Side-chain replacements in a minibinder against acetylornithine deacetylase

The target was acetylornithine deacetylase from Gammaproteobacteria, possibly a single domain of it, and the binder was a 70-residue miniprotein. All structures and binding changes described here were predicted by computation, and none was measured.

Target sequence: MKNNLPPFIEIYRALIATPSISATEEALDQSNASLITLLADWFASLGFKVEVQPVPGTRNKFNLLASTGHGAGGLLLAGHTDTVPFDDGRWTRDPFTLTEHDNKLYGLGTADMKGFFAFILDALRDVDVTTLKKPLYILATRR

Starting binder sequence: MVYVRYDADRELVIMGGEEEFGSGDNPFPIDASLEHLEEIKNYGILLILNSDDPEEAYEELLEKIEEDRQ

This is the structural model for those sequences.
């Protein structure tokens, strides 16, 4: 089955480039809607059933559940989509541009947790999820 | 930091961030560095998804992670 996934590094770059800052200051706090849309489209292209639900008490924040299969058990992969605010006086590079140096990736949210989703998507690009023996659940949350 | 645990009541392997684990759980942490994220992909996700026995797959995943962190 064909899927609509870019190469791994382009998935990662797109996730980093899509701001999703969580902050108590309203002027800094951001929606995760654009990020959820990217994830929803990519997981749907892999054959997942995708459910997007508003976070209670918010207008612009969403949780995503992508699932395949049925029955008890399986694997749940859960991560948050929001990042902390950056300290713009301390960043020497654009935090929303993924950069690589000495086999390390830099950008706001690379390890916590946008990279997690990039690796999940890359692991599944060549897997026919309809052949999996147990259910697989992907939960992308907004704090 | 990514964490992994097994929920025996649900027969469910759970991987996620710290907030997905409650107090009283004893999760096994996985460093979320680039090299360890590839480890999660190559051993964790693929191993567990192809297994008939989630608990056995979870234990094998832990062994693989311990071997690779020497």
């Amino acid at each position: 089955m064909k899927n609509n996934l870019p190469p791994f590094i382009e998935i990662y770059r797109a996730l980093i480039a899509t701001p999703s800052i969580s902050a108590t200051e309203e002027a800094l706090d951001q929606s995760n809607a654009s990020l959820i849309t990217l994830l929803a489209d990519w997981f749907a292209s892999l054959g997942f059933k995708v459910e997007v639900q508003p976070v209670p008490g918010t207008r612009n924040k969403f949780n995503l559940l992508a699932s395949t299969g049925h029955g008890a058990g399986g694997l749940l992969l859960a991560g948050h989509t929001d990042t902390v605010p950056f300290d713009d006086g301390r960043w020497t590079r654009d935090p929303f541009t993924l950069t690589e140096h000495d086999n390390k990736l830099y950008g706001l949210g690379t390890a916590d947790m946008k990279g997690f989703f990039a690796f999940i998507l890359d692991a599944l690009r060549d897997v026919d999820v309809t052949t999996l023996k147990k259910p697989l659940y992907i939960l992308a949350t907004r704090r | 930091m990514v964490y992994v645990r097994y929920d025996a009541d649900r027969e469910l392997v759970i991987m996620g961030g710290e907030e997905e684990f409650g107090s009283g759980d004893n999760p096994f942490p996985i460093d979320a560095s680039l090299e360890h994220l590839e480890e999660i992909k190559n051993y964790g996700i693929l191993l567990i998804l192809n297994s008939d026995d989630p608990e056995e797959a979870y234990e094998e995943l832990l062994e693989k992670i311990e071997e690779d962190r020497q």

The starting design laid its second strand alongside a target strand. Binder residues R10, E11, V13, M15 and G17 made backbone hydrogen bonds along target G73 to A78, while the side chains of L12 to M15 lay against target L75, L76 and L77. The binder's first helix covered a neighboring, mostly hydrophobic surface, with L37 on target F119, K41 in a salt bridge with D122, I45 on L77 and I120, and L49 among L75, L132 and L136. Each variant was made from, and compared with, the best design so far, called the parent sequence.

1. L37V shortened a leucine in the binder's first helix that rested on target F119. The variant scored level with the parent sequence and was set aside. The pose shifted, and valine touched target F119, D122 and A123. Binder P29 and I30 found contacts around target K104 to Y106 while others were lost, so gains and losses may have cancelled.

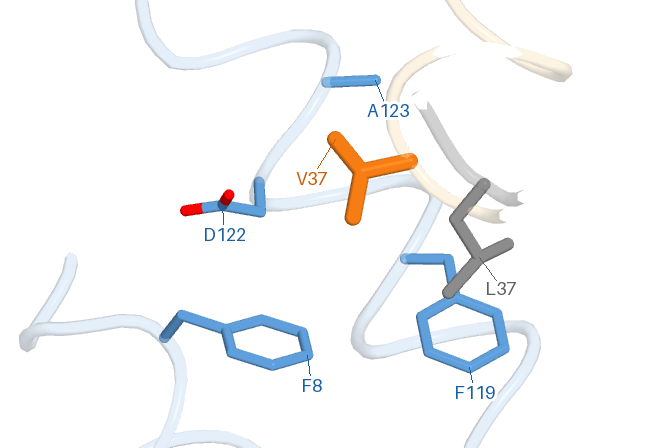
L37V near target F119, D122 and A123, with the old binder overlaid on the new pose, the old side chain gray, the new one orange and target residues blue. In every panel, a dashed line is a polar contact in that particular model; the discussion ignores those that don't recur across predictions.

2. E20F replaced a binder loop glutamate that only grazed target A78 and T141. The replacement was computed to be favorable, and the variant became the parent sequence. The ring lay against target A78, G79, L139 and T141, and binder M15 gained contact with target F116. This largely nonpolar patch probably suited an aromatic ring better than a carboxylate, which is costly to remove from water.

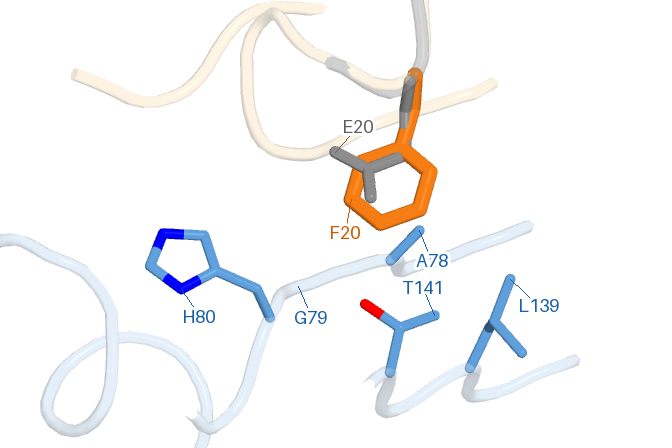
E20F beside target A78, G79, H80, L139 and T141.

3. V13R/G16Y changed the binder's second strand, where V13 made backbone hydrogen bonds to target G74 and L76 and touched L75, and G16 lay at the fringe of A78, M113 and F116. The variant scored far below the parent sequence. The model could not place it reliably on the target. A charge beside a leucine or a bulky ring in place of glycine could each have disturbed strand pairing, but their effects were not separated.

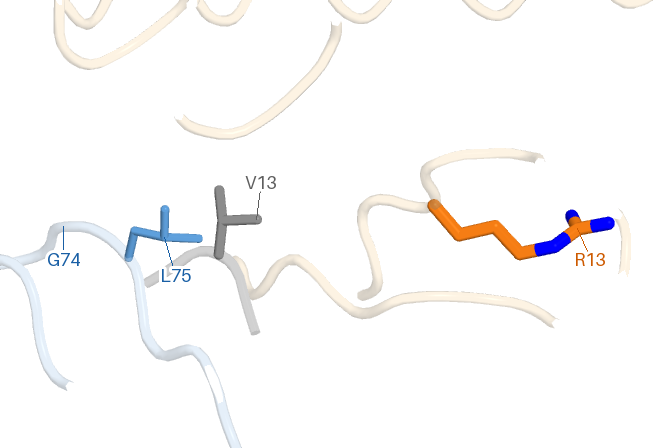
V13R overlaid on the earlier pose, beside target G74 and L75.

4. V2I/L34I altered a binder loop valine touching target F116 and a helix leucine touching target F8, L105 and F119. The modelled interaction was essentially unchanged, and the parent sequence stayed. I2 still met F116, while I34 kept F8 and L105 but lost F119. Both replacements preserved hydrophobic character, which may explain the tolerance.

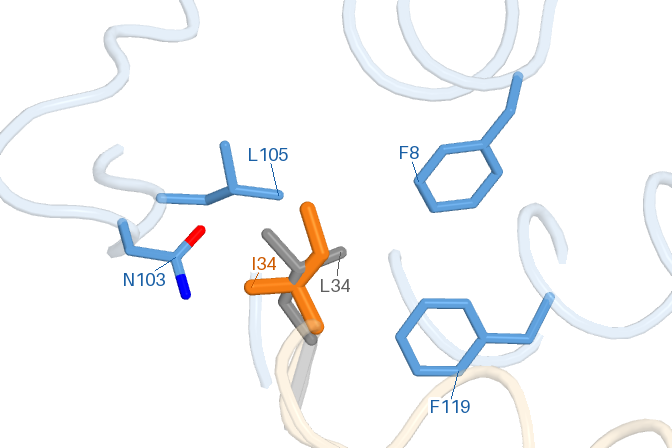
L34I among target F8, N103, L105 and F119.

5. E11Y put an aromatic residue at the start of the binder's second strand, where glutamate made a backbone hydrogen bond with target G74. By the model, this variant was far less likely to bind. No dependable binding arrangement emerged, leaving no contacts to explain the result. Although tyrosine can make the same backbone bond, the side chain evidently mattered, perhaps through its charge or its effect on the binder's fold.

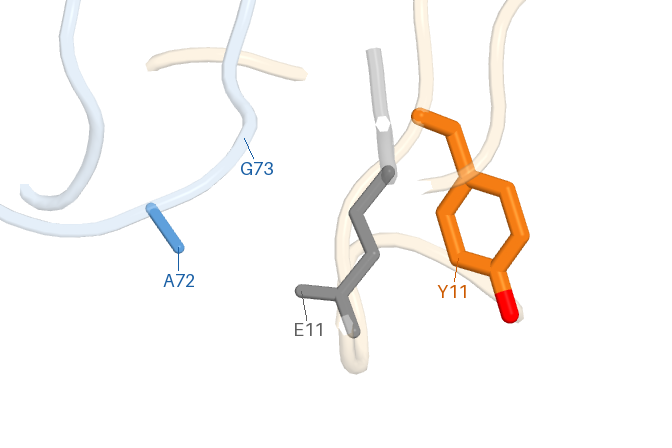
E11Y overlaid on the earlier pose, near target A72 and G73.

6. I48Y enlarged a binder helix residue that leaned on target L75. The calculation had no clear preference, so isoleucine was retained. Tyrosine touched target G74 and L75 and hydrogen-bonded to the backbone of P135, but neighboring binder L49 lost target L75 and L136. The added interactions may have been offset by poorer packing next door.

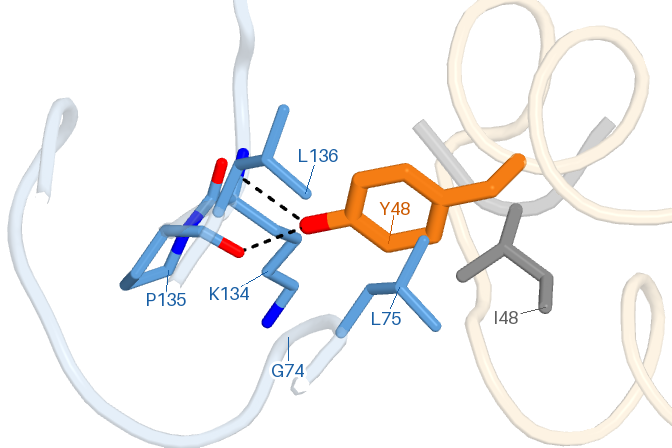
I48Y with target G74, L75, K134, P135 and L136.

7. L34Q/K41V changed two residues of the first helix: in the parent sequence, L34 touched target F8, L105 and F119, and K41 touched A123. The modelled interaction got stronger, and both replacements joined E20F in the parent sequence. Q34 met target A111 and F119, V41 sat against F116, F119 and I120, and binder E38, N42 and I45 made new contacts along the same target helix. A compact nonpolar valine plausibly fitted that surface better than lysine, though neither replacement was tested alone.

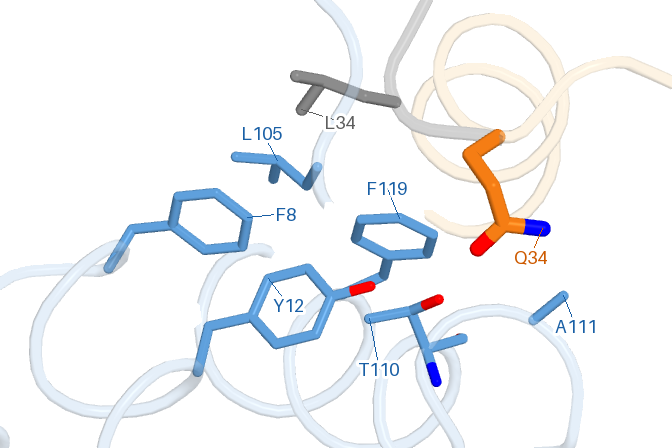
L34Q near target F8, L105, A111 and F119.

8. G17M/L37I gave a side chain to the binder loop glycine whose backbone bonded to target A78, and reshaped the helix leucine on target F119. The calculation strongly disfavored the pair. I37 kept F119 and M17 reached F116, but the pose shifted, and the backbone bonds from binder positions 17 and 11 disappeared. A side chain at 17 may have pushed the paired strands out of alignment, although a contribution from L37I could not be excluded.

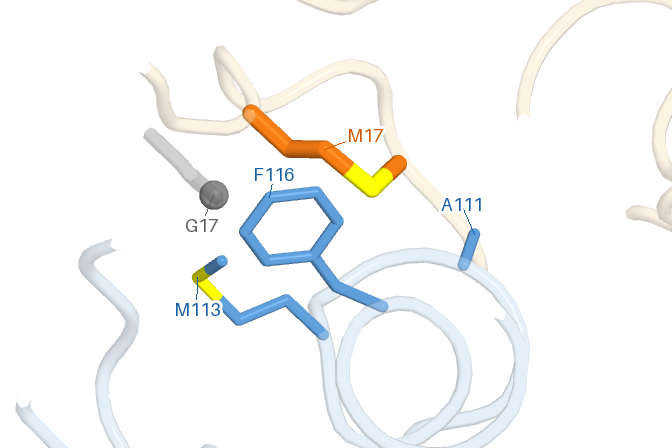
G17M near target A111, M113 and F116, with the old binder overlaid on the new pose.

9. G17I/I45V replaced the same glycine, bonded to target A78, and trimmed a helix isoleucine lying on target L77 and L124. The modelled interaction got much weaker. In a shifted pose, I17 touched M113 and F116 without the bond to A78, while V45 only skimmed L75 and L124. Disturbed strand pairing and looser helix packing may both have contributed.

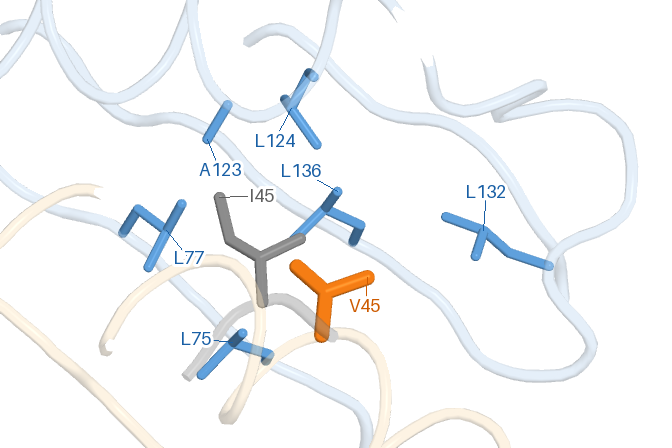
I45V among target L75, L77, A123 and L124.

10. V13I/L49A enlarged the strand valine that paired with target G74 and L76 and touched L75, and cut back the helix leucine contacting L75, L132, K134 and L136. The variant scored about the same as the parent sequence and was not kept. I13 preserved the valine's interactions, whereas A49 hardly reached the target. Binder I48 gained contacts, including a backbone hydrogen bond to target K133, which may have compensated.

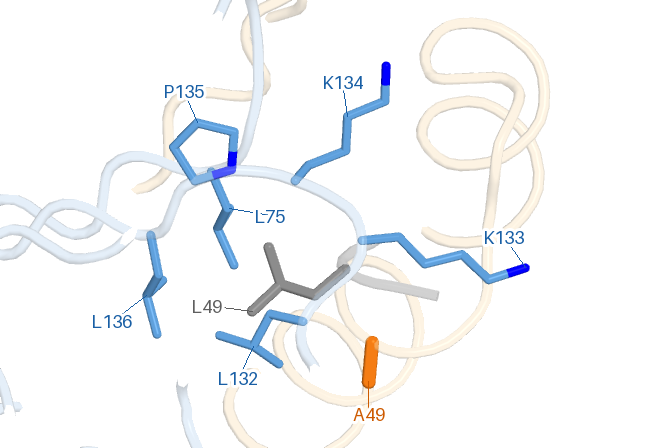
L49A beside target L75, L132, K133, K134 and L136.

11. V13Q/E19Q placed glutamines at the strand valine lying on target L75 and at a loop glutamate in marginal contact with target H80 and R143. The combination was computed to be highly unfavorable. Its position on the target could not be predicted with confidence. Together with the arginine and isoleucine variants, this suggested that position 13 needed a nonpolar side chain, though each of those tests included a second replacement.

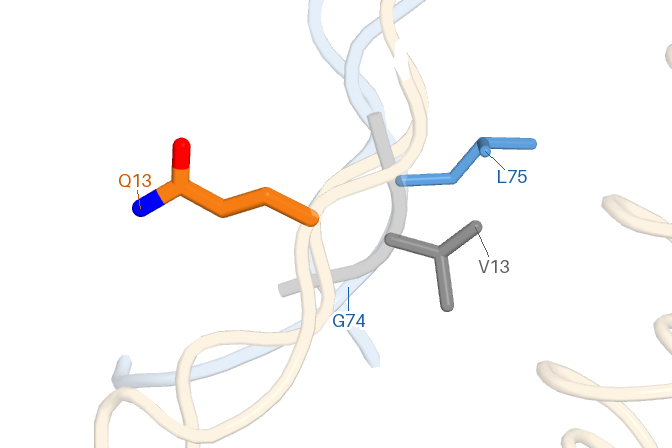
V13Q overlaid on the earlier pose, next to target G74 and L75.

12. I45V/L49Y shrank the helix residue on target L77 and L124 and enlarged the one contacting L75, L132, K134 and L136. This variant scored below the parent sequence. V45 kept only L124, and Y49 lay against V127 and L132. Both positions had lost touch with the leucines of the target's strands, suggesting that the original aliphatic pair fitted there more closely.

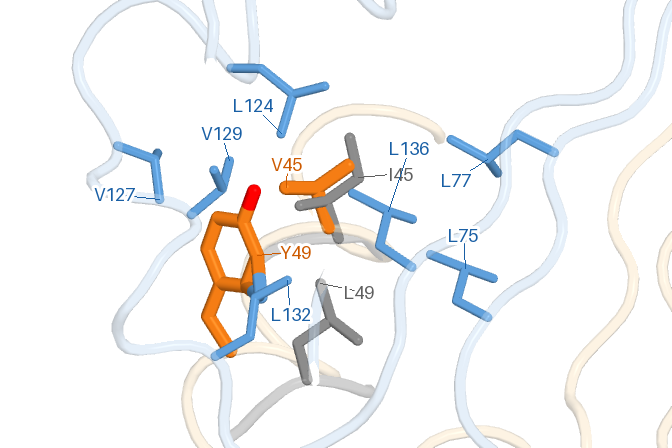
I45V and L49Y with target L75, L77, L124, V127, L132 and L136.

13. M15S/F20L changed the strand methionine, which bonded to the backbone of target L76 and A78 and touched L77 and F116, and the loop phenylalanine on A78, G79, L139 and T141. The model rated the variant much less likely to bind. It gave no trustworthy structure for the complex. Removing nonpolar surface at both sites was a plausible cause, but the share of each remained unknown.

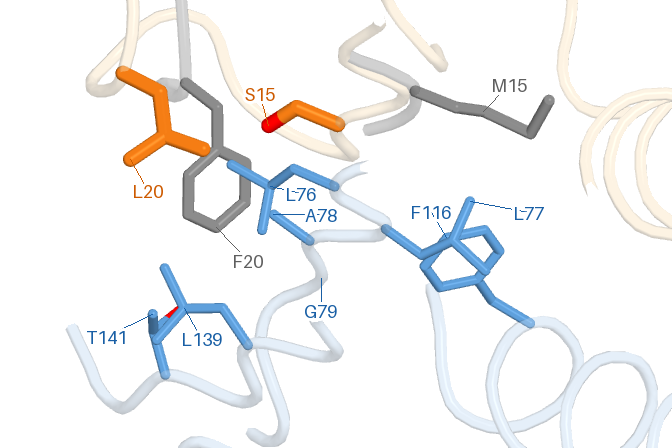
M15S and F20L with target L77, A78, F116, L139 and T141.

14. G17I/L49M replaced the glycine bonded to target A78 and the helix leucine among L75, L132, K134 and L136. The pair was disfavored by the calculation. M49 kept all of those partners except L75, while I17 met M113 and F116 and lost the backbone bond. The pose shifted, taking binder F20 off target A78 and bringing binder E19 near the like charge of target D112. Every variant with a side chain at 17 had moved and lost that bond, which pointed to a need for glycine.

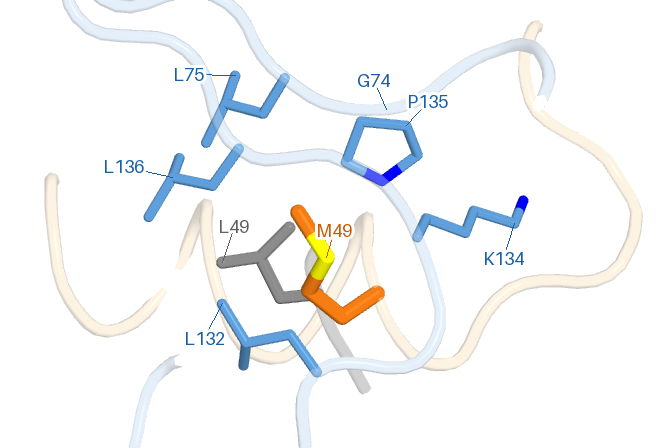
L49M near target L75, L132, K134 and L136.

15. M15G removed the strand side chain that lay on target L77 and F116, at a position whose backbone paired with L76 and A78. The modelled interaction became far weaker. Glycine retained the backbone hydrogen bonds but lost the side-chain packing. Pairing alone therefore seemed insufficient here, and glycine's flexibility may also have destabilized the strand.

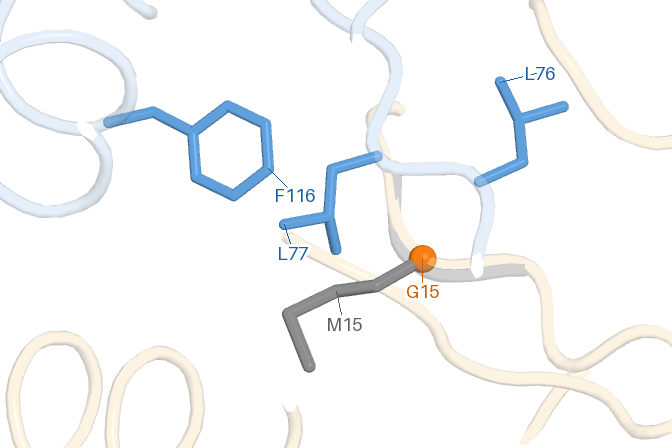
M15G beside target L76, L77 and F116.

16. V2I/H36Y changed the loop valine on target F116 and a helix histidine with no consistent target contact. The replacements were computed to be about neutral and were not carried forward. I2 stayed on F116 and Y36 found no lasting partner, so the extra bulk apparently added little to the interface.

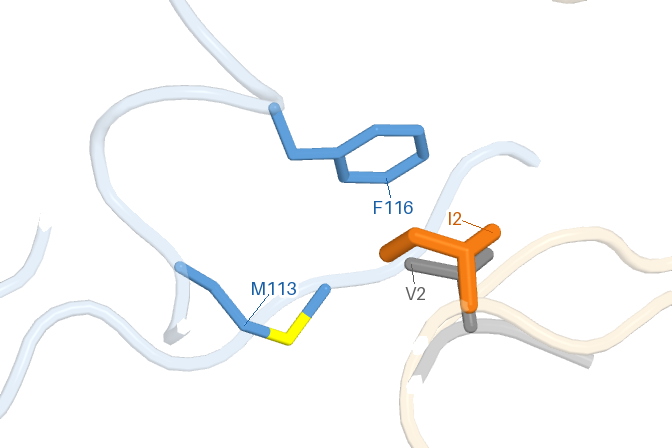
V2I next to target M113 and F116.

The best design overall was variant 7, which carried E20F/L34Q/K41V. It scored far above the starting design, and its interface was predicted with confidence.

Final binder sequence: MVYVRYDADRELVIMGGEEFFGSGDNPFPIDASQEHLEEIVNYGILLILNSDDPEEAYEELLEKIEEDRQ

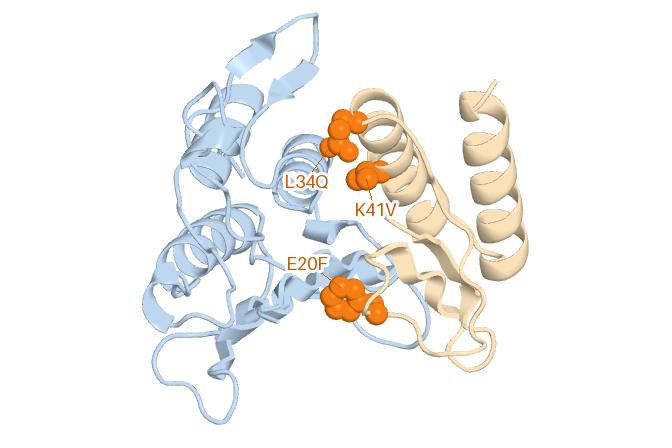
The whole final complex, with the target pale blue, the binder pale orange and the side chains from E20F/L34Q/K41V as orange spheres.

For this target, the predictions favored a binder strand paired with target G73 to A78 and supported by nonpolar side chains: L12, valine or isoleucine at 13, I14, and a methionine at 15 reaching target L77 and F116. They also favored keeping binder E11 and G17 at the ends of that strand, with phenylalanine at 20 against target L139 and T141. On the binder helix, the preferred combination was Q34 with V41 around target F119, an aliphatic residue at 37, and isoleucine at 45 against target L77 and L124.

Binder positions 2, 36 and 48 tolerated the replacements tried without predicted gain, as did alanine at 49 alongside V13I. The calculations disfavored tyrosine at 11 and loss of the side chain at 15, along with variants carrying a polar or charged residue at 13, a bulky residue at 17, or valine at 45.